Scientist: The target is a bacterial OmpR/PhoB-type domain-containing protein.

Target sequence: MGKLLLLTLNEQEENAIDKIISALADYIELETVQVVPASVLSFPGLEIKQNQRKVFQDGKEINLTRLEYNTLVLLASNPGIVFTQTQIFEAVWNMDSDSCHSSVVNVIYNLRKKIEPNSKNPTYIKTVLGVGYKFDI

Starting minibinder sequence: SLIRNIILPLKGTDDEIVIQIIYDEKGEISNVLAFVPDREEIQKLLLSLLRKYFPGKKIRVWKVPFFRRRR

Co-folded model of the target and the binder:
Amino acid sequence: MGKLLLLTLNEQEENAIDKIISALADYIELETVQVVPASVLSFPGLEIKQNQRKVFQDGKEINLTRLEYNTLVLLASNPGIVFTQTQIFEAVWNMDSDSCHSSVVNVIYNLRKKIEPNSKNPTYIKTVLGVGYKFDI
Amino acid sequence: SLIRNIILPLKGTDDEIVIQIIYDEKGEISNVLAFVPDREEIQKLLLSLLRKYFPGKKIRVWKVPFFRRRR
């Protein structure tokens, strides 16, 4: 199922994207436009298979809660971009009307405990003091 | 969930627009995010286009970089 989603776009979505690209044509380099199917995110020691909702640390599958997984995917899909707690909350918590009210800080803490070789010196999810969090190797 | 990125490099710069479509577990769009350079004309145009072509979806358009670091 997930692999077929990577190979095909919904026709309505494809048309919408094409129209948006056409409307922006004066600003963008059309021949370098990329549509990236992000089925697998690979980093040293960490792999995220989005079509299966599976995360592997050094080849071992690890179990994440829904909030932990969605937070990881948001950050890891945008390496180097700093997200505030409010931005993470709006992107991740708003996808789930029944989500628990765990704070973004608690979700980051638990996520680091599960994916970081040393959660006290994280190598994947880094704090940007006074600003928020980023995924940066 | 599944995330699809559309990367639109801008003419004459190293800047780009990133449109990120986020799908829920049922395969329906849950969020549309956009990361745009600090150019208000592009931000306003993109927001209007996203609202037009993804009606009823949760849309967020964010400027990049998000924060200035103090020096």

Colleague: Every structure and binding outcome here is computed, and none is measured.

Scientist: Should E25W+E41I be carried forward from the first trial?

Colleague: It is optional; predicted binding is about unchanged, so the starting design stays. Binder Glu25, in a loop, gives up a salt bridge to target Arg53, and tryptophan finds no lasting partner. In the binder's helix, Ile41 loses glutamate's hydrogen bond to target Tyr27. Neither polar contact seems essential.

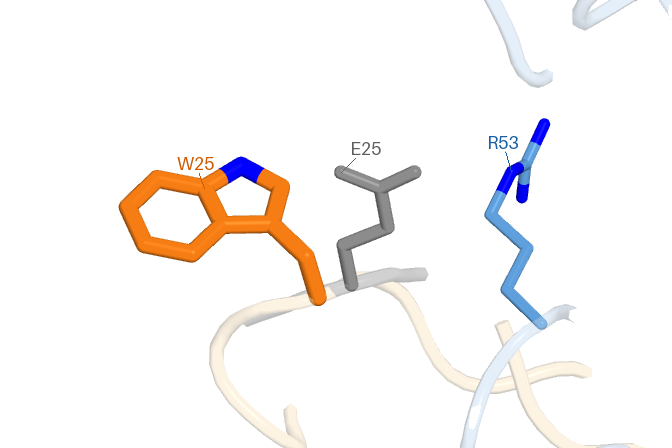
E25W beside target Arg53, with the old side chain gray, the new one orange and target residues blue. Dashes in these pictures mark polar contacts in a single prediction; the text follows the consensus of the predictions, so the two can differ.

Scientist: Does N31E bind more tightly or more loosely than the starting design?

Colleague: More tightly, by prediction, so it is kept. Asn31, on the binder's third strand, only grazes target Glu90, Ala91 and Met95, and glutamate makes no stable contact, so the local contacts don't explain the gain. It may be indirect: binder Asn5 and Gln20 gain hydrogen bonds to target Asn78 and Ser77, respectively.

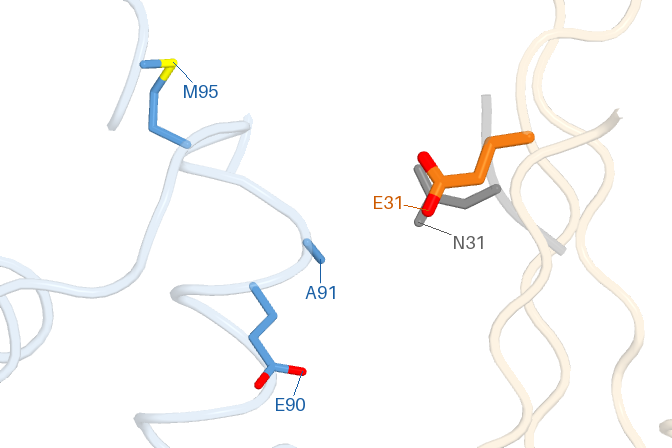
N31E with target Glu90, Ala91 and Met95.

Scientist: Assess whether adding W62Q damages binding.

Colleague: It does; predicted binding suffers badly. Trp62, on the binder's fourth strand, lies against target Phe83, Gln87, Glu90 and Ala91. The smaller, polar glutamine holds none of these, and the binder shifts on the target. The broad aromatic ring probably anchors this region, and it stays.

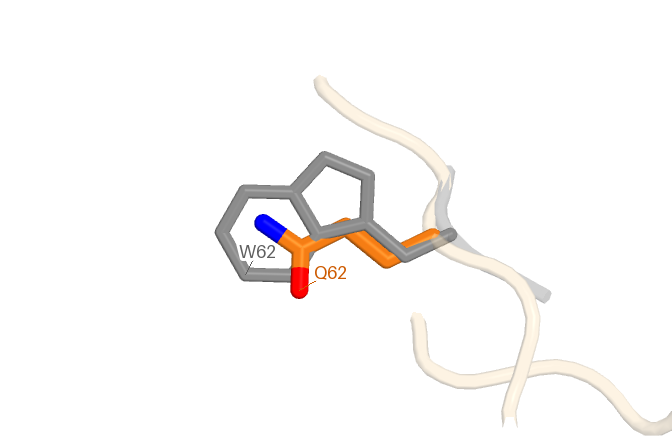
W62Q, with the old binder laid onto the new pose and no target residue near enough to draw.

Scientist: Might L46M be expected to bind more poorly?

Colleague: Yes, much poorer binding is expected, so Leu46 stays. In the binder's helix it only brushes target Ile20 and Leu24, whereas methionine rests against Leu24. That hardly explains the drop. Farther away, binder Phe35 and Pro65 lose their packing with target Ile81 and Val82, so the longer side chain may disturb how the binder sits.

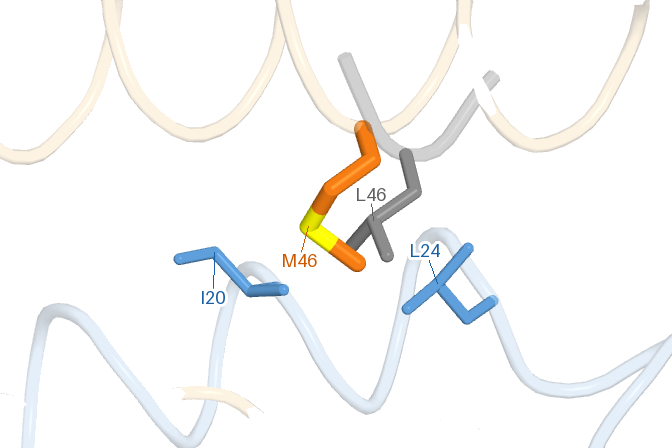
L46M with target Ile20 and Leu24.

Scientist: Is F67E predicted to bind more strongly?

Colleague: Yes, it appears stronger in the prediction and becomes the best design so far. Binder Phe67, in the C-terminal loop, contacts target Val82 and Val128. Glutamate keeps both, adding a salt bridge to target Lys134 and a backbone hydrogen bond with Gly80. Binder Pro65 also gains a backbone bond with target Val82. The complementary charge plausibly helps settle the loop along the target.

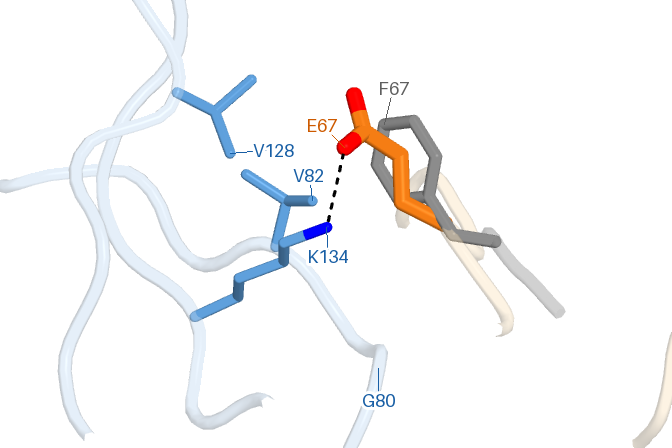
F67E with target Gly80, Val82, Val128 and Lys134.

Scientist: Pick the word for binding with N5L: stronger or weaker?

Colleague: Weaker, by a large predicted margin. Asn5, on the binder's first strand, pairs its backbone with target Val36 and also hydrogen-bonds to target Asn78 and the backbone of Ser77. Leucine keeps the pairing and leans on Val36, but its side chain cannot form hydrogen bonds. The extra packing apparently cannot replace them, so Asn5 stays.

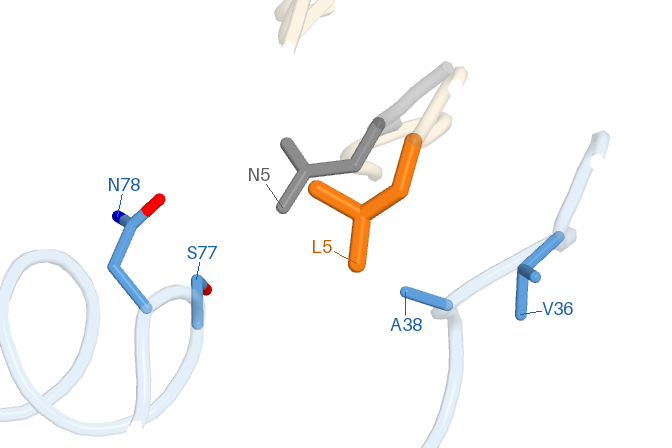
N5L with target Val36, Ala38, Ser77 and Asn78.

Scientist: Should L2V+P9T go into affinity maturation?

Colleague: No; the pair is predicted to undermine binding severely. Both sit on the binder's first strand. Val2 meets target Gln50, which leucine only skims. Thr9 keeps proline's backbone bond with target Glu29 but loses its packing against Thr32. The binder's distant C-terminal loop also loses backbone bonds to target Gly80 and Val82. Neither substitution can be blamed alone.

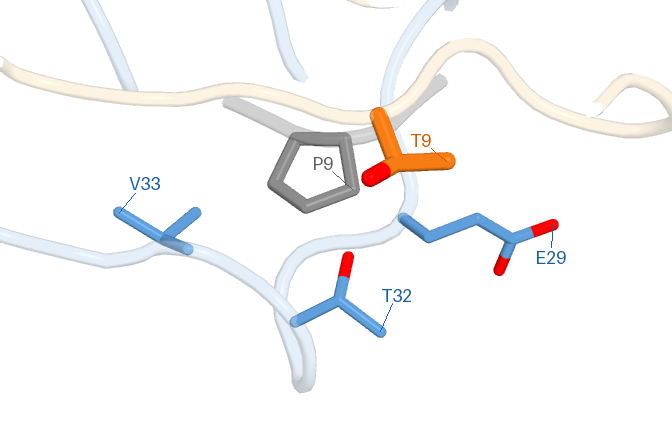
P9T with target Glu29, Thr32 and Val33.

Scientist: Does L2S+I19R bind more tightly or more loosely than the best design so far?

Colleague: Far more loosely, the prediction suggests, and it is dropped. Binder Leu2 lightly touches target Ala38, Ser39 and Gln50, while Ile19, on the binder's second strand, just reaches target Ile20. The variant cannot be placed reliably, so its contacts are unknown. Replacing these hydrophobic residues with polar or charged ones might upset the binder's own fold.

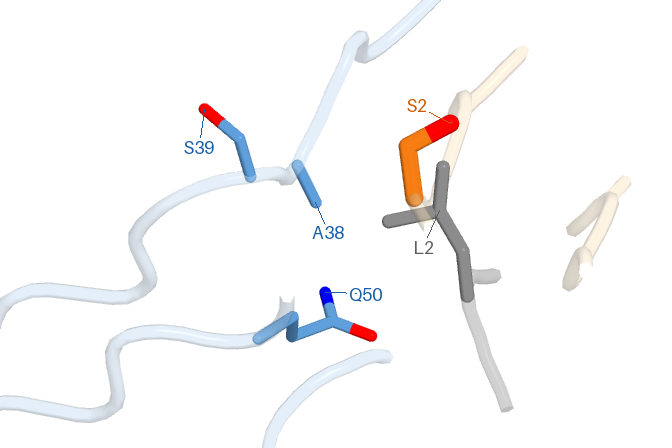
L2S, with the variant laid onto the earlier design's pose, near target Ala38, Ser39 and Gln50.

Scientist: Assess whether L10I damages binding.

Colleague: It does; modelled binding falls sharply, so Leu10 stays. From the loop after the binder's first strand, leucine rests on target Tyr27. Isoleucine only grazes Tyr27, Ile28 and Glu29. The two side chains are the same size, but isoleucine branches nearer the backbone, so shape probably matters here as well as hydrophobicity.

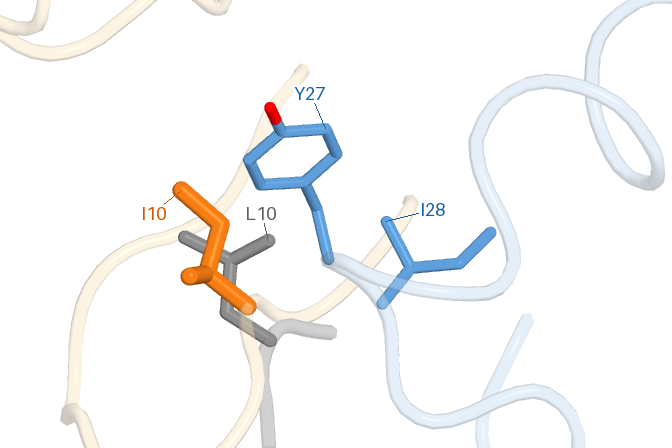
L10I with target Tyr27 and Ile28.

Scientist: Might K11V+L49K be expected to bind more poorly?

Colleague: Yes, poorer binding is expected, and neither is kept. Binder Lys11 lies along target Asp26 to Glu29, with a backbone bond to Tyr27. Valine moves that bond to Glu29 and contacts target Glu29 to Glu31. In the binder's helix, Leu49 covers target Ile20, Ala23 and Leu24, while lysine keeps only Ala23. A charge seems ill suited to that hydrophobic patch, though either substitution could be responsible.

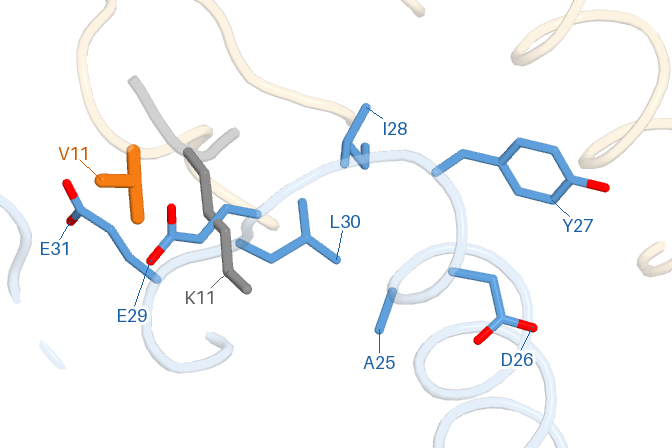
K11V with the target stretch from Ala25 to Glu31.

Scientist: Is E67R predicted to bind more strongly?

Colleague: No, it is predicted to bind far more weakly, so binder Glu67 stays. Arginine loses the salt bridge to target Lys134, the backbone bond with Gly80 and the packing against Val82 and Val128, resting on Ile81 instead. Glutamate outperforms both phenylalanine and arginine here, which suggests that a negative charge facing Lys134 is what counts.

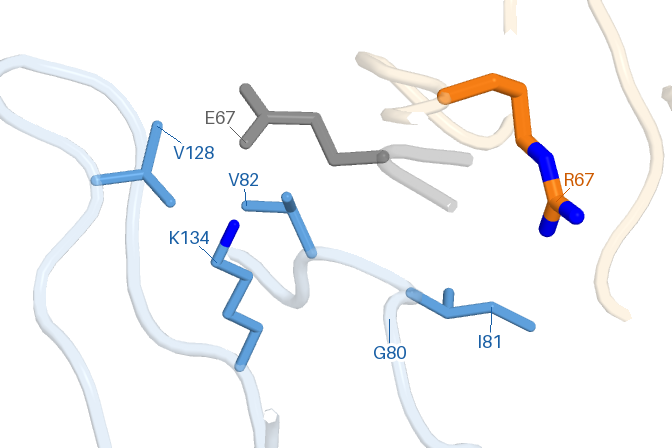
E67R with target Gly80, Ile81, Val82, Val128 and Lys134.

Scientist: Which word fits binding with V18Y+R69K: stronger or weaker?

Colleague: Much weaker, as computed, so both are discarded. On the binder's second strand, Tyr18 presses against target Ile81, which valine scarcely reaches. In the binder's tail, Lys69 keeps arginine's charge but loses its salt bridge to target Asp136. Binder Asn5 also loses its bond to target Asn78. Either the added bulk or lysine's shorter reach could matter.

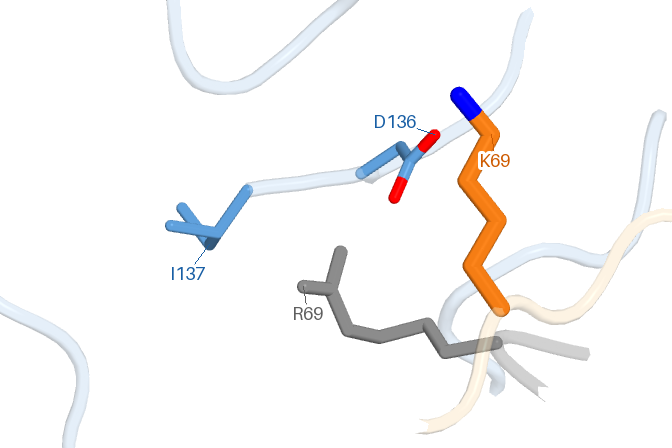
R69K with target Asp136 and Ile137.

Scientist: Should L2Y+R69Y be carried forward?

Colleague: No; it seems to undermine predicted binding greatly. Binder Tyr2, like leucine, makes only glancing contact with target Ala38 and Gln50. Binder Tyr69 still lies against target Asp136 but cannot form a salt bridge. Both trials that replace Arg69 fare badly, which hints at its value, but each includes another substitution.

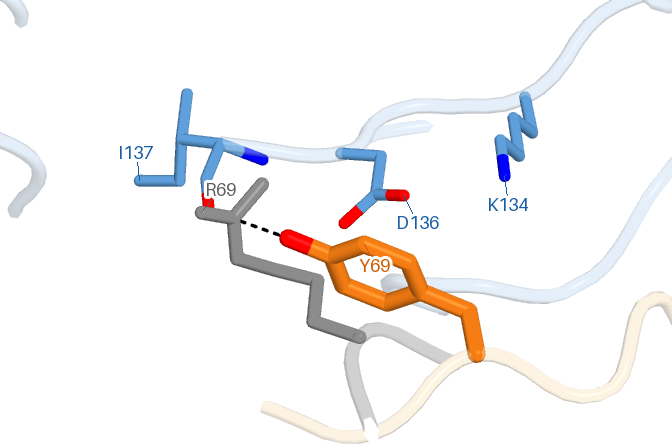
R69Y with target Lys134, Asp136 and Ile137.

Scientist: Does V32I+P65R bind more tightly or more loosely than the best design so far?

Colleague: More tightly in the model, and both are kept. Position 32, on the binder's third strand, has no lasting target contact before or after. Binder Arg65 retains proline's backbone bond and packing with target Val82, and its longer side chain also reaches Val131. Nearby, the backbone of binder Lys63 gains a hydrogen bond to target Gln87. These contacts may explain the gain, but Ile32 could also help within the binder.

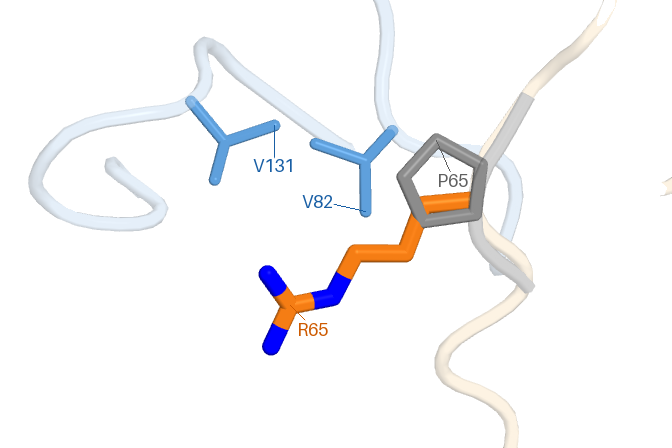
P65R with target Val82 and Val131.

Scientist: Assess whether R65P+E67F damages binding.

Colleague: It does; predicted binding suffers greatly, so Arg65 and Glu67 remain. This trial restores two of the binder's starting residues. Pro65 keeps hold of target Val82 but loses Val131. Phe67 only brushes target Gly80 and Lys134, without glutamate's hydrogen bonds or salt bridge. That supports the loop's importance without separating the two positions.

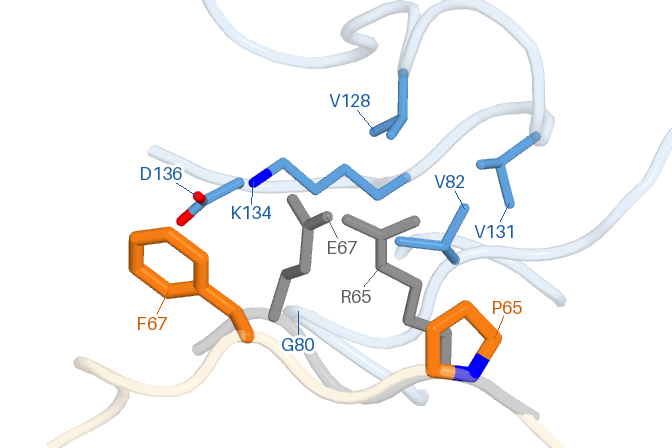
R65P+E67F with target Gly80, Val82, Val128, Val131, Lys134 and Asp136.

Scientist: Might I6W be expected to bind more poorly?

Colleague: No; predicted binding is similar, and Ile6 stays. On the binder's first strand, both side chains nestle against target Ile17 and Val35. The site seems to have room for a larger hydrophobic group without rewarding it.

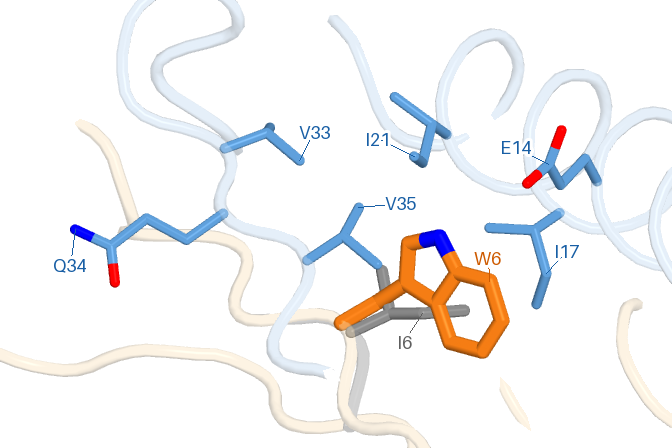
I6W with target Glu14, Ile17, Ile21 and Val33 to Val35.

Scientist: Which design is best overall?

Colleague: The one carrying N31E+V32I+P65R+F67E. It is predicted to bind far better than the start, and its interface is modelled with confidence.

Final sequence: SLIRNIILPLKGTDDEIVIQIIYDEKGEISEILAFVPDREEIQKLLLSLLRKYFPGKKIRVWKVRFERRRR

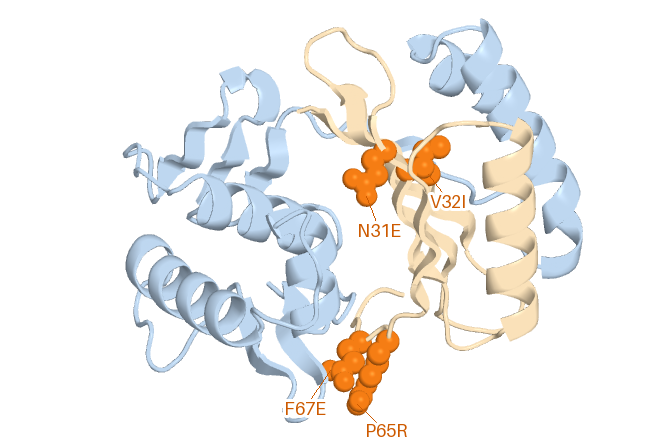
The whole final complex, with the target pale blue, the binder pale orange and side chains that differ from the start as orange spheres.

Scientist: What does this target want from a binder?

Colleague: The predictions favor backbone pairing in two places. The binder's first strand and following loop bond to target Val36, Gln34, Glu29 and Tyr27, supported by a polar Asn5 and by leucine at position 10. Its C-terminal loop bonds to target Gly80 and Val82, and does best with an acidic Glu67 facing target Lys134. Arginines at binder positions 65 and 69 also look useful, though that evidence comes from paired substitutions.

They also favor broad hydrophobic cover. Binder Trp62 lies over target Gln87, Glu90 and Ala91, while binder Leu45, Leu49, Tyr53 and Phe54 line the target helix from Ala16 to Leu24. Binder Glu31 helps for no obvious local reason, and positions 6, 25 and 41 tolerate the substitutions tried.

The predictions argue against a small polar residue at binder position 62, a positive charge at 67, a nonpolar side chain at 5 and possibly a charge at 49. Even conservative substitutions need checking, since L10I and L46M each carry a large predicted cost.